A proline flanked by leucines and an alanine sits in the middle of this site on CheW, a chemotaxis protein from Endozoicomonadaceae, with charged loops around the edges. A script mutated an 87-residue helical minibinder against it, applying each trial to the running best. All structures here were computed, and every effect on binding is a call based on how a predicted interface was rated, with nothing measured.

Target sequence: MIDSIVSVKEIKSLLIPMQQIPLLLPLACLAEVIEYLRPNDITDNGDWYLGTFDWRGMTIPLVSFERFNKNQITEYTATAKIAIMNKTSETSKYGFYGLVIQGVPQSLVLTRGDINPSNDDLGPGEVSRIIVRELSAVIPDLEDLEEHLSAF

Starting binder: MEAIDRLIEILEKDRERARKTGENTKEYIFIPMFLMALRRIRIRPEEEGGELTEEDIEEILFYLSFFNDFFPDDEELEEVFRELAAA

Predicted complex (target, then binder):
């Protein structure tokens, strides 16, 4: 039997639905997806920090990447979901945080042929924009988001 | 853990070089994705105690294999690959 390990140049990723343009994230960044719920500490500053909620016995923050990124979005409703994110920055105050998303993440196994440069300008919370199988996607600056989140 | 820290350092240098030159190849636009995965994987042992899992190492090796053609004969990356593959 011939093992073809070398022929597998693929990476597992998540395409996460958002209101405007989906996020592309490594599999390791996502812990769980739950149904949307309103946070305990709703603030009126119109900002990306939406408050806190309880998850598995922990109180963790809920954030909006779209507001952090200055995207034009509508108010979140019960049709949204929450992605429970594992922190990606060692210095982050929170081991987990919730990110508002707009549907069930799609697992993708990507090859190099699936990924191409985008001509779009980056938003303030983005590190890259790419074309994934003819779809525009955003790679978010999670390090920057988590740094700002650690102020709360 | 040393291998991951070295890999992160290598990729950070490549990303900075691309930023300075304005280079926009598919390899450089995807470096942030790789760094995000590496940093997440790097943190997990410190949070939970213990060591990298076989799944963590496999994910890193898949990213390295993905970039193999762009860094041929890179002695640092080859060394990192050997260390991780031996685990």
């Amino acid at each position: 039997m011939i093992d073809s390990i070398v022929s597998v140049k693929e990476i597992k990723s998540l395409l996460i639905p958002m209101q405007q343009i989906p996020l592309l994230l490594p599999l390791a960044c996502l812990a769980e997806v739950i149904e949307y719920l309103r946070p305990n500490d709703i603030t009126d500053n119109g900002d990306w920090y939406l408050g806190t909620f309880d998850w598995r016995g922990m109180t963790i923050p809920l954030v909006s990447f779209e507001r952090f990124n200055k995207n034009q979005i509508t108010e979140y409703t019960a049709t949204a979901k929450i992605a429970i994110m594992n922190k990606t920055s060692e210095t982050s105050k929170y081991g987990f945080y919730g990110l508002v998303i707009q549907g069930v993440p799609q697992s993708l196994v990507l090859t190099r042929g699936d990924i191409n440069p985008s001509n779009d300008d980056l938003g303030p919370g983005e590190v890259s924009r790419i074309i994934v199988r003819e779809l525009s996607a955003v790679i978010p600056d999670l390090e920057d988001l988590e740094e700002h989140l650690s102020a709360f | 853990m040393e291998a991951i820290d070295r890999l992160i350092e290598i990729l950070e240098k490549d990303r900075e070089r691309a930023r300075k030159t304005g280079e926009n190849t598919k390899e450089y636009i995807f470096i942030p994705m790789f760094l995000m995965a590496l940093r997440r994987i790097r943190i997990r042992p410190e949070e939970e105690g213990g060591e990298l899992t076989e799944e963590d190492i496999e994910e890193i090796l898949f990213y390295l294999s993905f970039f193999n053609d762009f860094f041929p004969d890179d002695e640092e990356l080859e060394e990192v690959f050997r260390e991780l593959a031996a685990a």

Trial 1 was F30L/I43Y/F66L. The binder's F30 and F66 both touched the target's I11 and I115, while I43 lay along the target's K87–E90 loop. With these mutations in place, the target was predicted to be engaged about as well as before, so the starting design stayed. L30 kept its partners, Y43 reached only part of the loop, and L66 lost steady contact, suggesting that neither phenylalanine was essential.

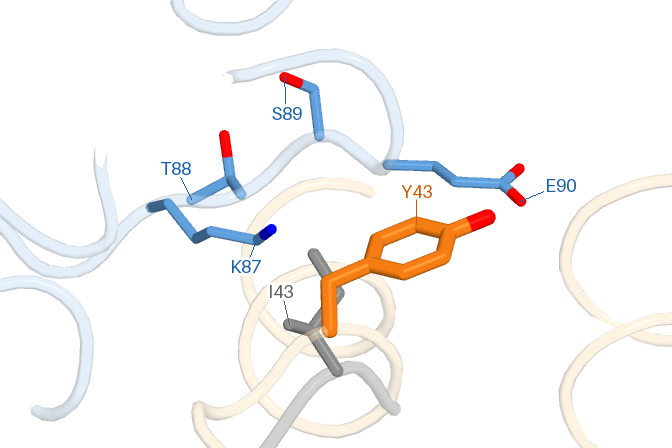
I43Y beside the target's K87–E90 loop, with the old side chain gray, the new one orange and target residues blue. Here and below, any dashes link polar atoms that lie close in one sampled model; only those that persist from model to model count as bonds in the text.

Trial 2, A37I/R40L, changed an alanine resting on the target's central proline, P26, and an arginine that touched the target's A28 and N86 and hydrogen-bonded to its K87 backbone. The complex was expected to form about as readily, and the pair was set aside. I37 stayed on P26, and L40 met the target's A28, C29 and T88. Nonpolar contact may have made up for the lost hydrogen bond.

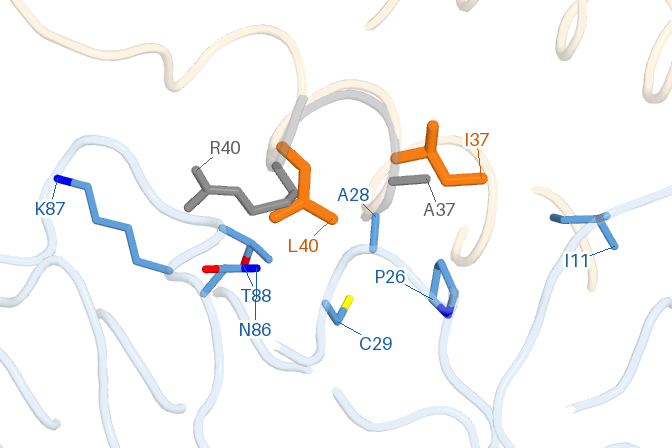
R40L and A37I near the target's P26, A28, C29 and N86–T88.

Trial 3 tried R15M/N24L/R39W. The binder's R15 and N24 only grazed the target, but R39 formed a salt bridge with the target's E143. Put simply, the modelled binder stuck far less tightly, and was dropped. No reliable pose emerged, so there were no new contacts to read. Trading a charge pair for a bulky ring is one plausible cause.

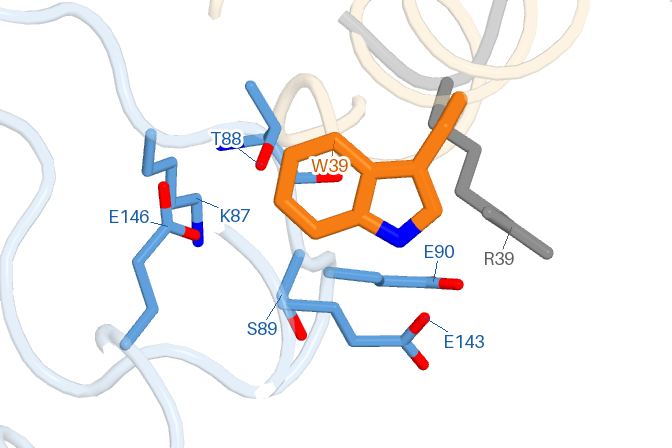
R39W laid onto the earlier design's pose, near the target's K87–E90 loop, E143 and E146.

Trial 4 was M36Y/I43T/F66W. M36, on the binder's second helix, touched the target's L25, P26 and L142, while I43 and F66 held their original places at either end of the site. What this produced was essentially unaltered predicted binding, and it was not kept. Y36 added hydrogen bonds to the target's P140 and L142 backbone, T43 bonded to its K87 backbone, and W66 lost its I11. Gains and losses may have cancelled.

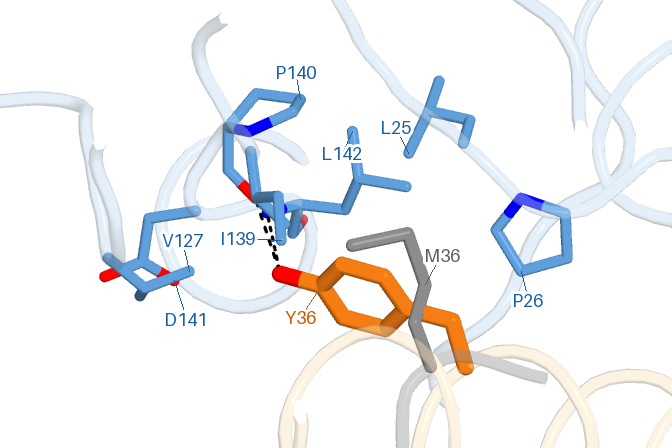
M36Y among the target's L25, P26, V127 and I139–L142.

Trial 5, M36I/P72W, changed the same methionine and a proline with no steady hold on the target. The computed verdict was stronger binding, making this the running best. I36 touched only the target's P26, and W72 made no lasting contact. A branched, less flexible side chain might suit that surface, but the contacts do not explain the gain.

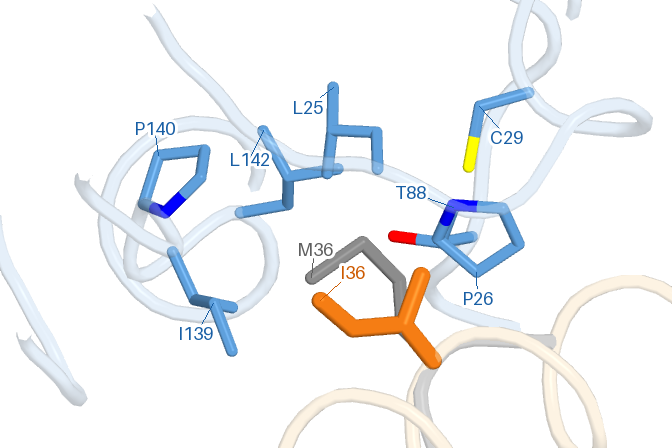
M36I near the target's L25, P26 and L142.

Trial 6 was R40F/F66D. R40 still bonded to the target's K87 backbone, and F66 leaned on the target's R112 and I115. With both replaced, predicted engagement was far worse than the running best's, and the pair was discarded. F40 touched the target's A28 and N86, while D66 hardly reached anything. Leucine had been tolerated at both positions, so the trouble may have been a rigid ring at 40, an acid near nonpolar surface at 66, or both.

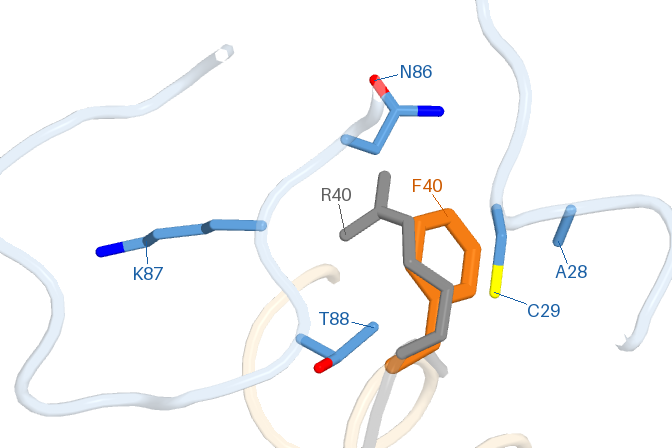
R40F beside the target's A28, C29 and N86–T88.

Trial 7, E2R/I43E, altered a residue away from the interface and the isoleucine along the target's K87–E90 loop. The complex was predicted to form more readily, and both mutations were carried forward. E43 kept the loop contacts and added a salt bridge to the target's K87, while R2 stayed clear of the target. The charge pair is an attractive explanation, since tyrosine and threonine could not supply it, though E43 was not tested alone.

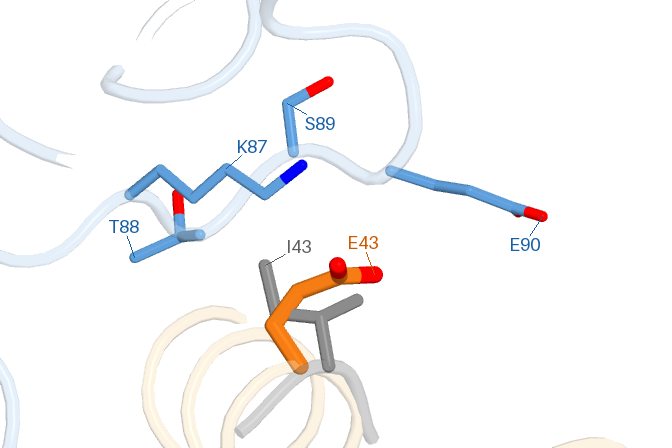
I43E against the target's K87, T88, S89 and E90.

Trial 8 brought M33W/R39S. The binder's M33 nestled against the target's S13, L24, L25 and P26, and R39 paired with the target's E143. This variant was expected to stick far less tightly and was rejected. W33 kept those neighbors and reached the target's I11, but the pose shifted, and S39 met its E90 instead of E143. Tryptophan may have been too large, or the arginine's salt bridge may have mattered, as trial 3 also hinted.

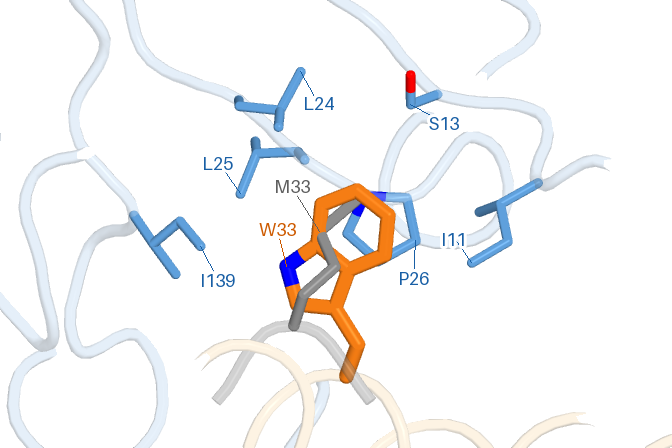
M33W among the target's I11, S13, L24–P26 and I139.

Trial 9 was K13E/N24D/R40V. The binder's K13 had no regular partner, N24 skimmed the target's P117–N119, and R40 touched its A28, C29, N86 and K87. The result was much the same predicted binding, so the running best stood. E13 and D24 contributed little contact, and V40 retained the target's A28, C29 and N86. Again, an aliphatic side chain seemed enough at 40.

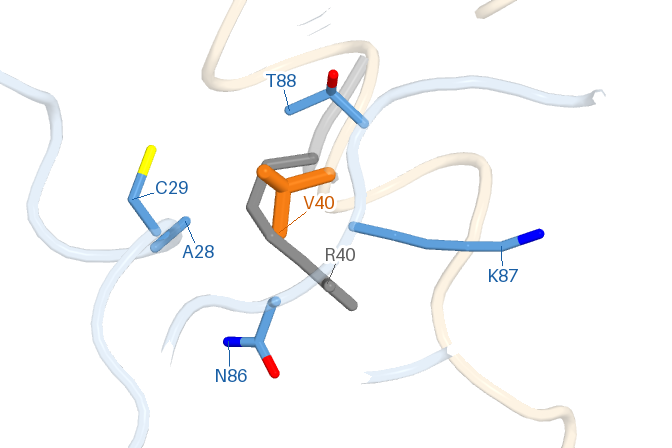
R40V near the target's A28, C29 and N86–T88.

Trial 10, I36R/R42H, replaced the isoleucine now touching the target's L25, P26 and L142, and an arginine just brushing its E90. The prediction was that this greatly weakened binding, and it went no further. The complex could not be modelled with confidence. Methionine, tyrosine and isoleucine had all been accepted at 36, so a charge on this greasy patch is the likelier culprit, though H42 cannot be cleared.

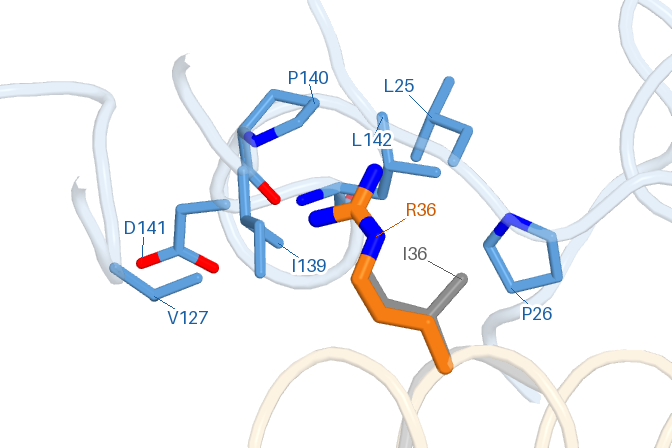
I36R laid onto the earlier design's pose, near the target's L25, P26 and I139–L142.

Trial 11 combined A37Y/R40V/F62N. A37 sat on the target's P26, R40 lay beside its A28, and F62 hovered near its N-terminal stretch. With these in place, the target was engaged better in the prediction, giving a new running best. Y37 spanned the target's P26 and A28, V40 covered its A28 and C29, and N62 hydrogen-bonded to its E10 backbone. R40V had been neutral in other company, which points toward Y37, N62 or the combination.

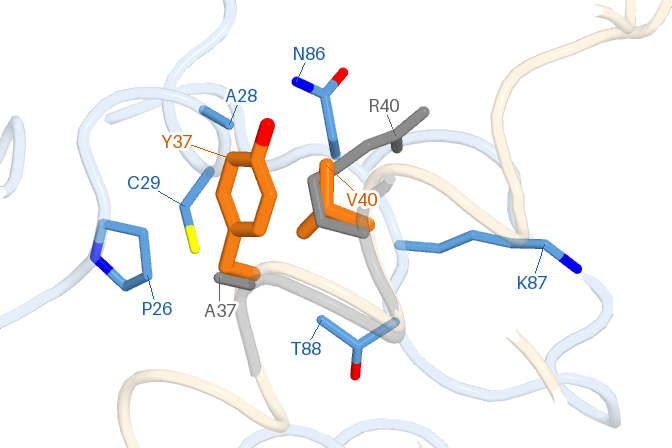
R40V and A37Y beside the target's P26, A28 and C29.

Trial 12, D69E/F81Y, changed binder residues that had no steady target contact. The complex was computed to form about as readily, and neither was retained. E69 remained unengaged, while Y81 reached the target's I2 and I5. Touching that terminal segment apparently added little.

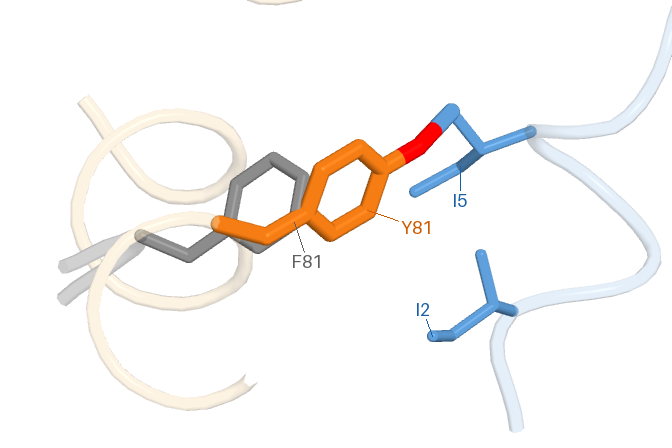
F81Y next to the target's I2 and I5.

Trial 13 was R15N/I29V. R15 touched the target's V127, and I29 rested on its P117 and I130 while making a backbone hydrogen bond to its S128. Put simply, the binder was predicted to stick much as before, and the running best stayed. N15 let go of the target, but V29 preserved the isoleucine's contacts, probably because it has the same branched, nonpolar character.

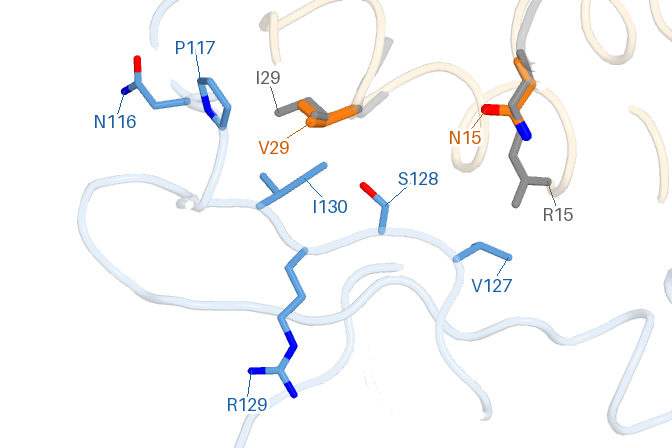
I29V and R15N near the target's P117 and V127–I130.

Trial 14 tried F66I/W72P/F81Y. F66 touched the target's I11, T111, R112 and I115, whereas W72 and F81 had no stable partners. What came out was about the same predicted binding, and the set was left behind. I66 met only the target's K9, P72 stayed out of contact, and Y81 reached the target's I2. Undoing P72W at no evident cost hints that M36I mattered more in trial 5.

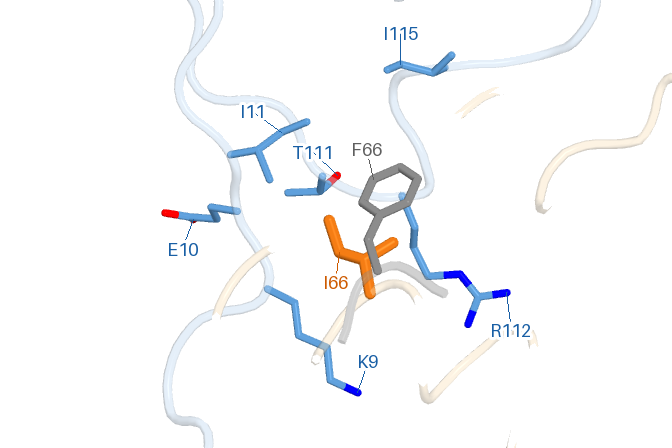
F66I near the target's K9–I11, T111, R112 and I115.

Trial 15 was D14K/E59Q/F66I. The binder's D14 was out of contact, E59 hydrogen-bonded to the target's K12 backbone, and F66 sat as before. The computed call was stronger binding, and this became the running best. K14 stayed unengaged, Q59 bonded to the backbone of the target's E10 as well as K12, and I66 touched its I11, T111 and R112. The binder's F67 also settled against the target's R112 and I115. Glutamine's amide can both donate and accept hydrogen bonds, which may have helped, but no mutation was isolated.

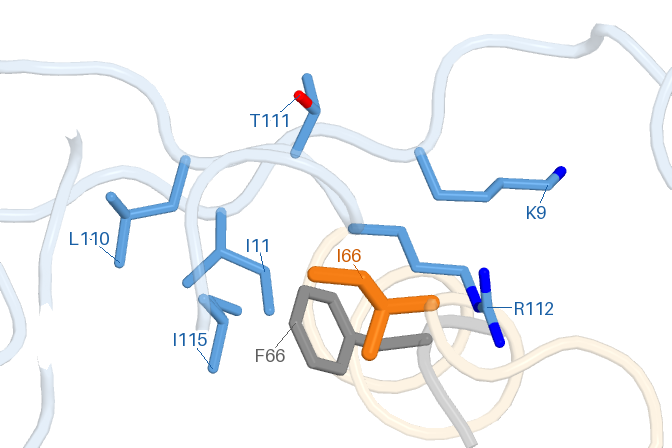
F66I among the target's I11, L110–R112 and I115.

Trial 16, R15L/I29V, revisited the arginine on the target's V127 and the isoleucine on its P117 and I130. Predicted engagement was on a par with the running best, which was retained. L15 lost contact and V29 kept the same partners, reinforcing the inference that R15 was dispensable.

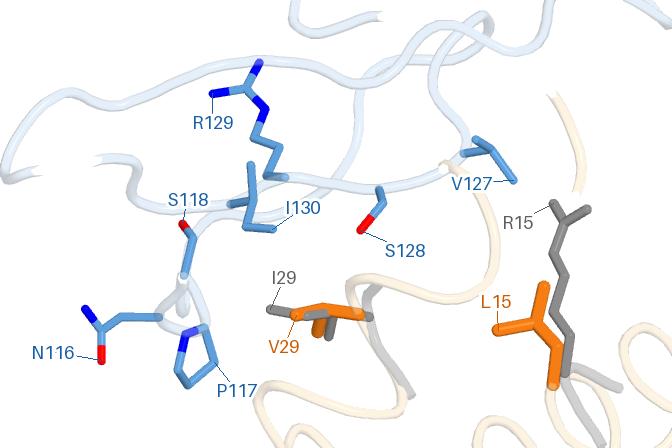
I29V and R15L near the target's P117, S118 and V127–I130.

Trial 17 was N24D/Y28F/D69E. N24 now hydrogen-bonded to the target's S118 backbone, while Y28 and D69 made no steady contact. The complex was expected to form less readily, so these were dropped. D24 lost the bond, F28 stayed out of contact, and E69 gained a salt bridge with the target's R112. Aspartate lacks asparagine's side-chain donor, which might explain why N24D was tolerated in trial 9, before that bond existed, though the other mutations could share the blame.

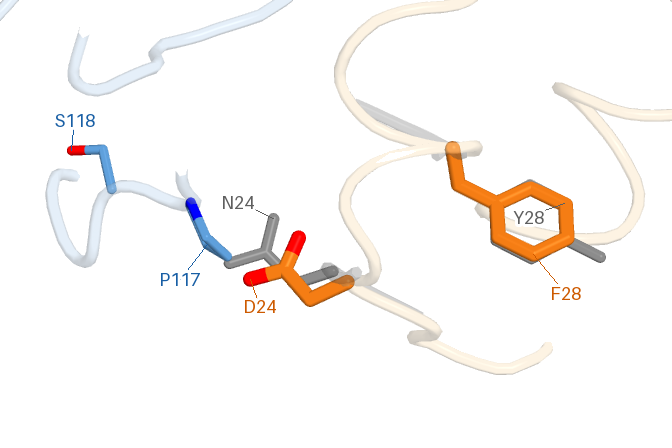
N24D and Y28F, with the target's P117 and S118.

Trial 18 made F30K/I36L/Q59R. F30 touched the target's I11, L110 and I115, I36 lay on its L25 and P26, and Q59 bonded to its E10 and K12 backbone. The modelled binder stuck far less tightly and was not kept. K30 lost nearly all contact, L36 touched the target's P26 and L142, and R59 sat near the like charge of its K12. The new positive charges are more plausible causes than the conservative leucine.

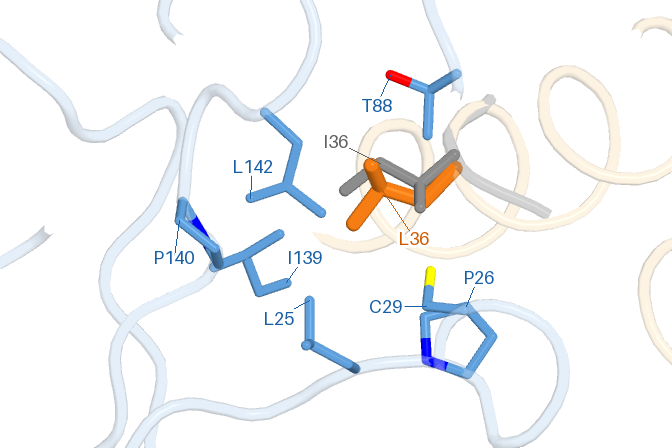
I36L near the target's L25, P26 and L142.

The best design overall came from trial 15 and carried E2R/D14K/M36I/A37Y/R40V/I43E/E59Q/F62N/F66I/P72W. Its interface was confidently modelled, and its predicted binding was far better than the starting design's.

Final binder: MRAIDRLIEILEKKRERARKTGENTKEYIFIPMFLIYLRVIRERPEEEGGELTEEDIEQILNYLSIFNDFFWDDEELEEVFRELAAA

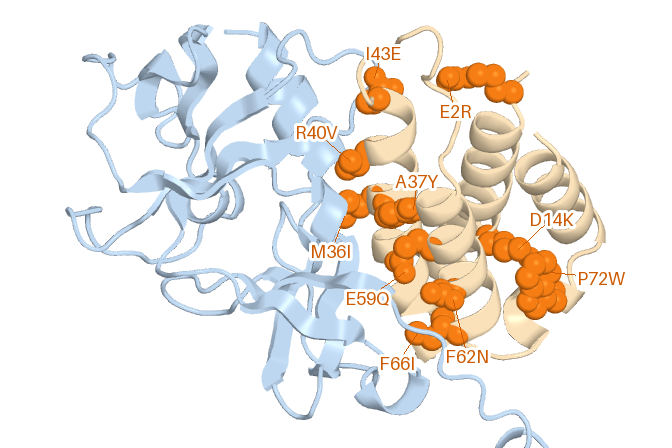
The final complex, with the target pale blue, the binder pale orange and side chains that differ from the start shown as orange spheres.

For this target, the predictions favor a helix with a largely nonpolar face laid across its L24–C29 stretch. On the binder, that meant methionine at 33, isoleucine at 36, tyrosine at 37 and a modest aliphatic residue such as valine at 40. Isoleucine or valine at 29 covered the target's P117 and I130, and hydrophobic residues at 30, 66 and 67 covered the region around its I11 and I115.

At the rim, the predictions favor matched polar partners: the binder's R39 for the target's E143, its E43 for the target's K87, and amides at 24, 59 and 62 for exposed target backbone. They argue against charges at binder positions 30, 36 and 66, arginine at 59, large rings at 33 or 40, and giving up R39. Each of those warnings comes from mutations made in combination, so they are leads to test one at a time.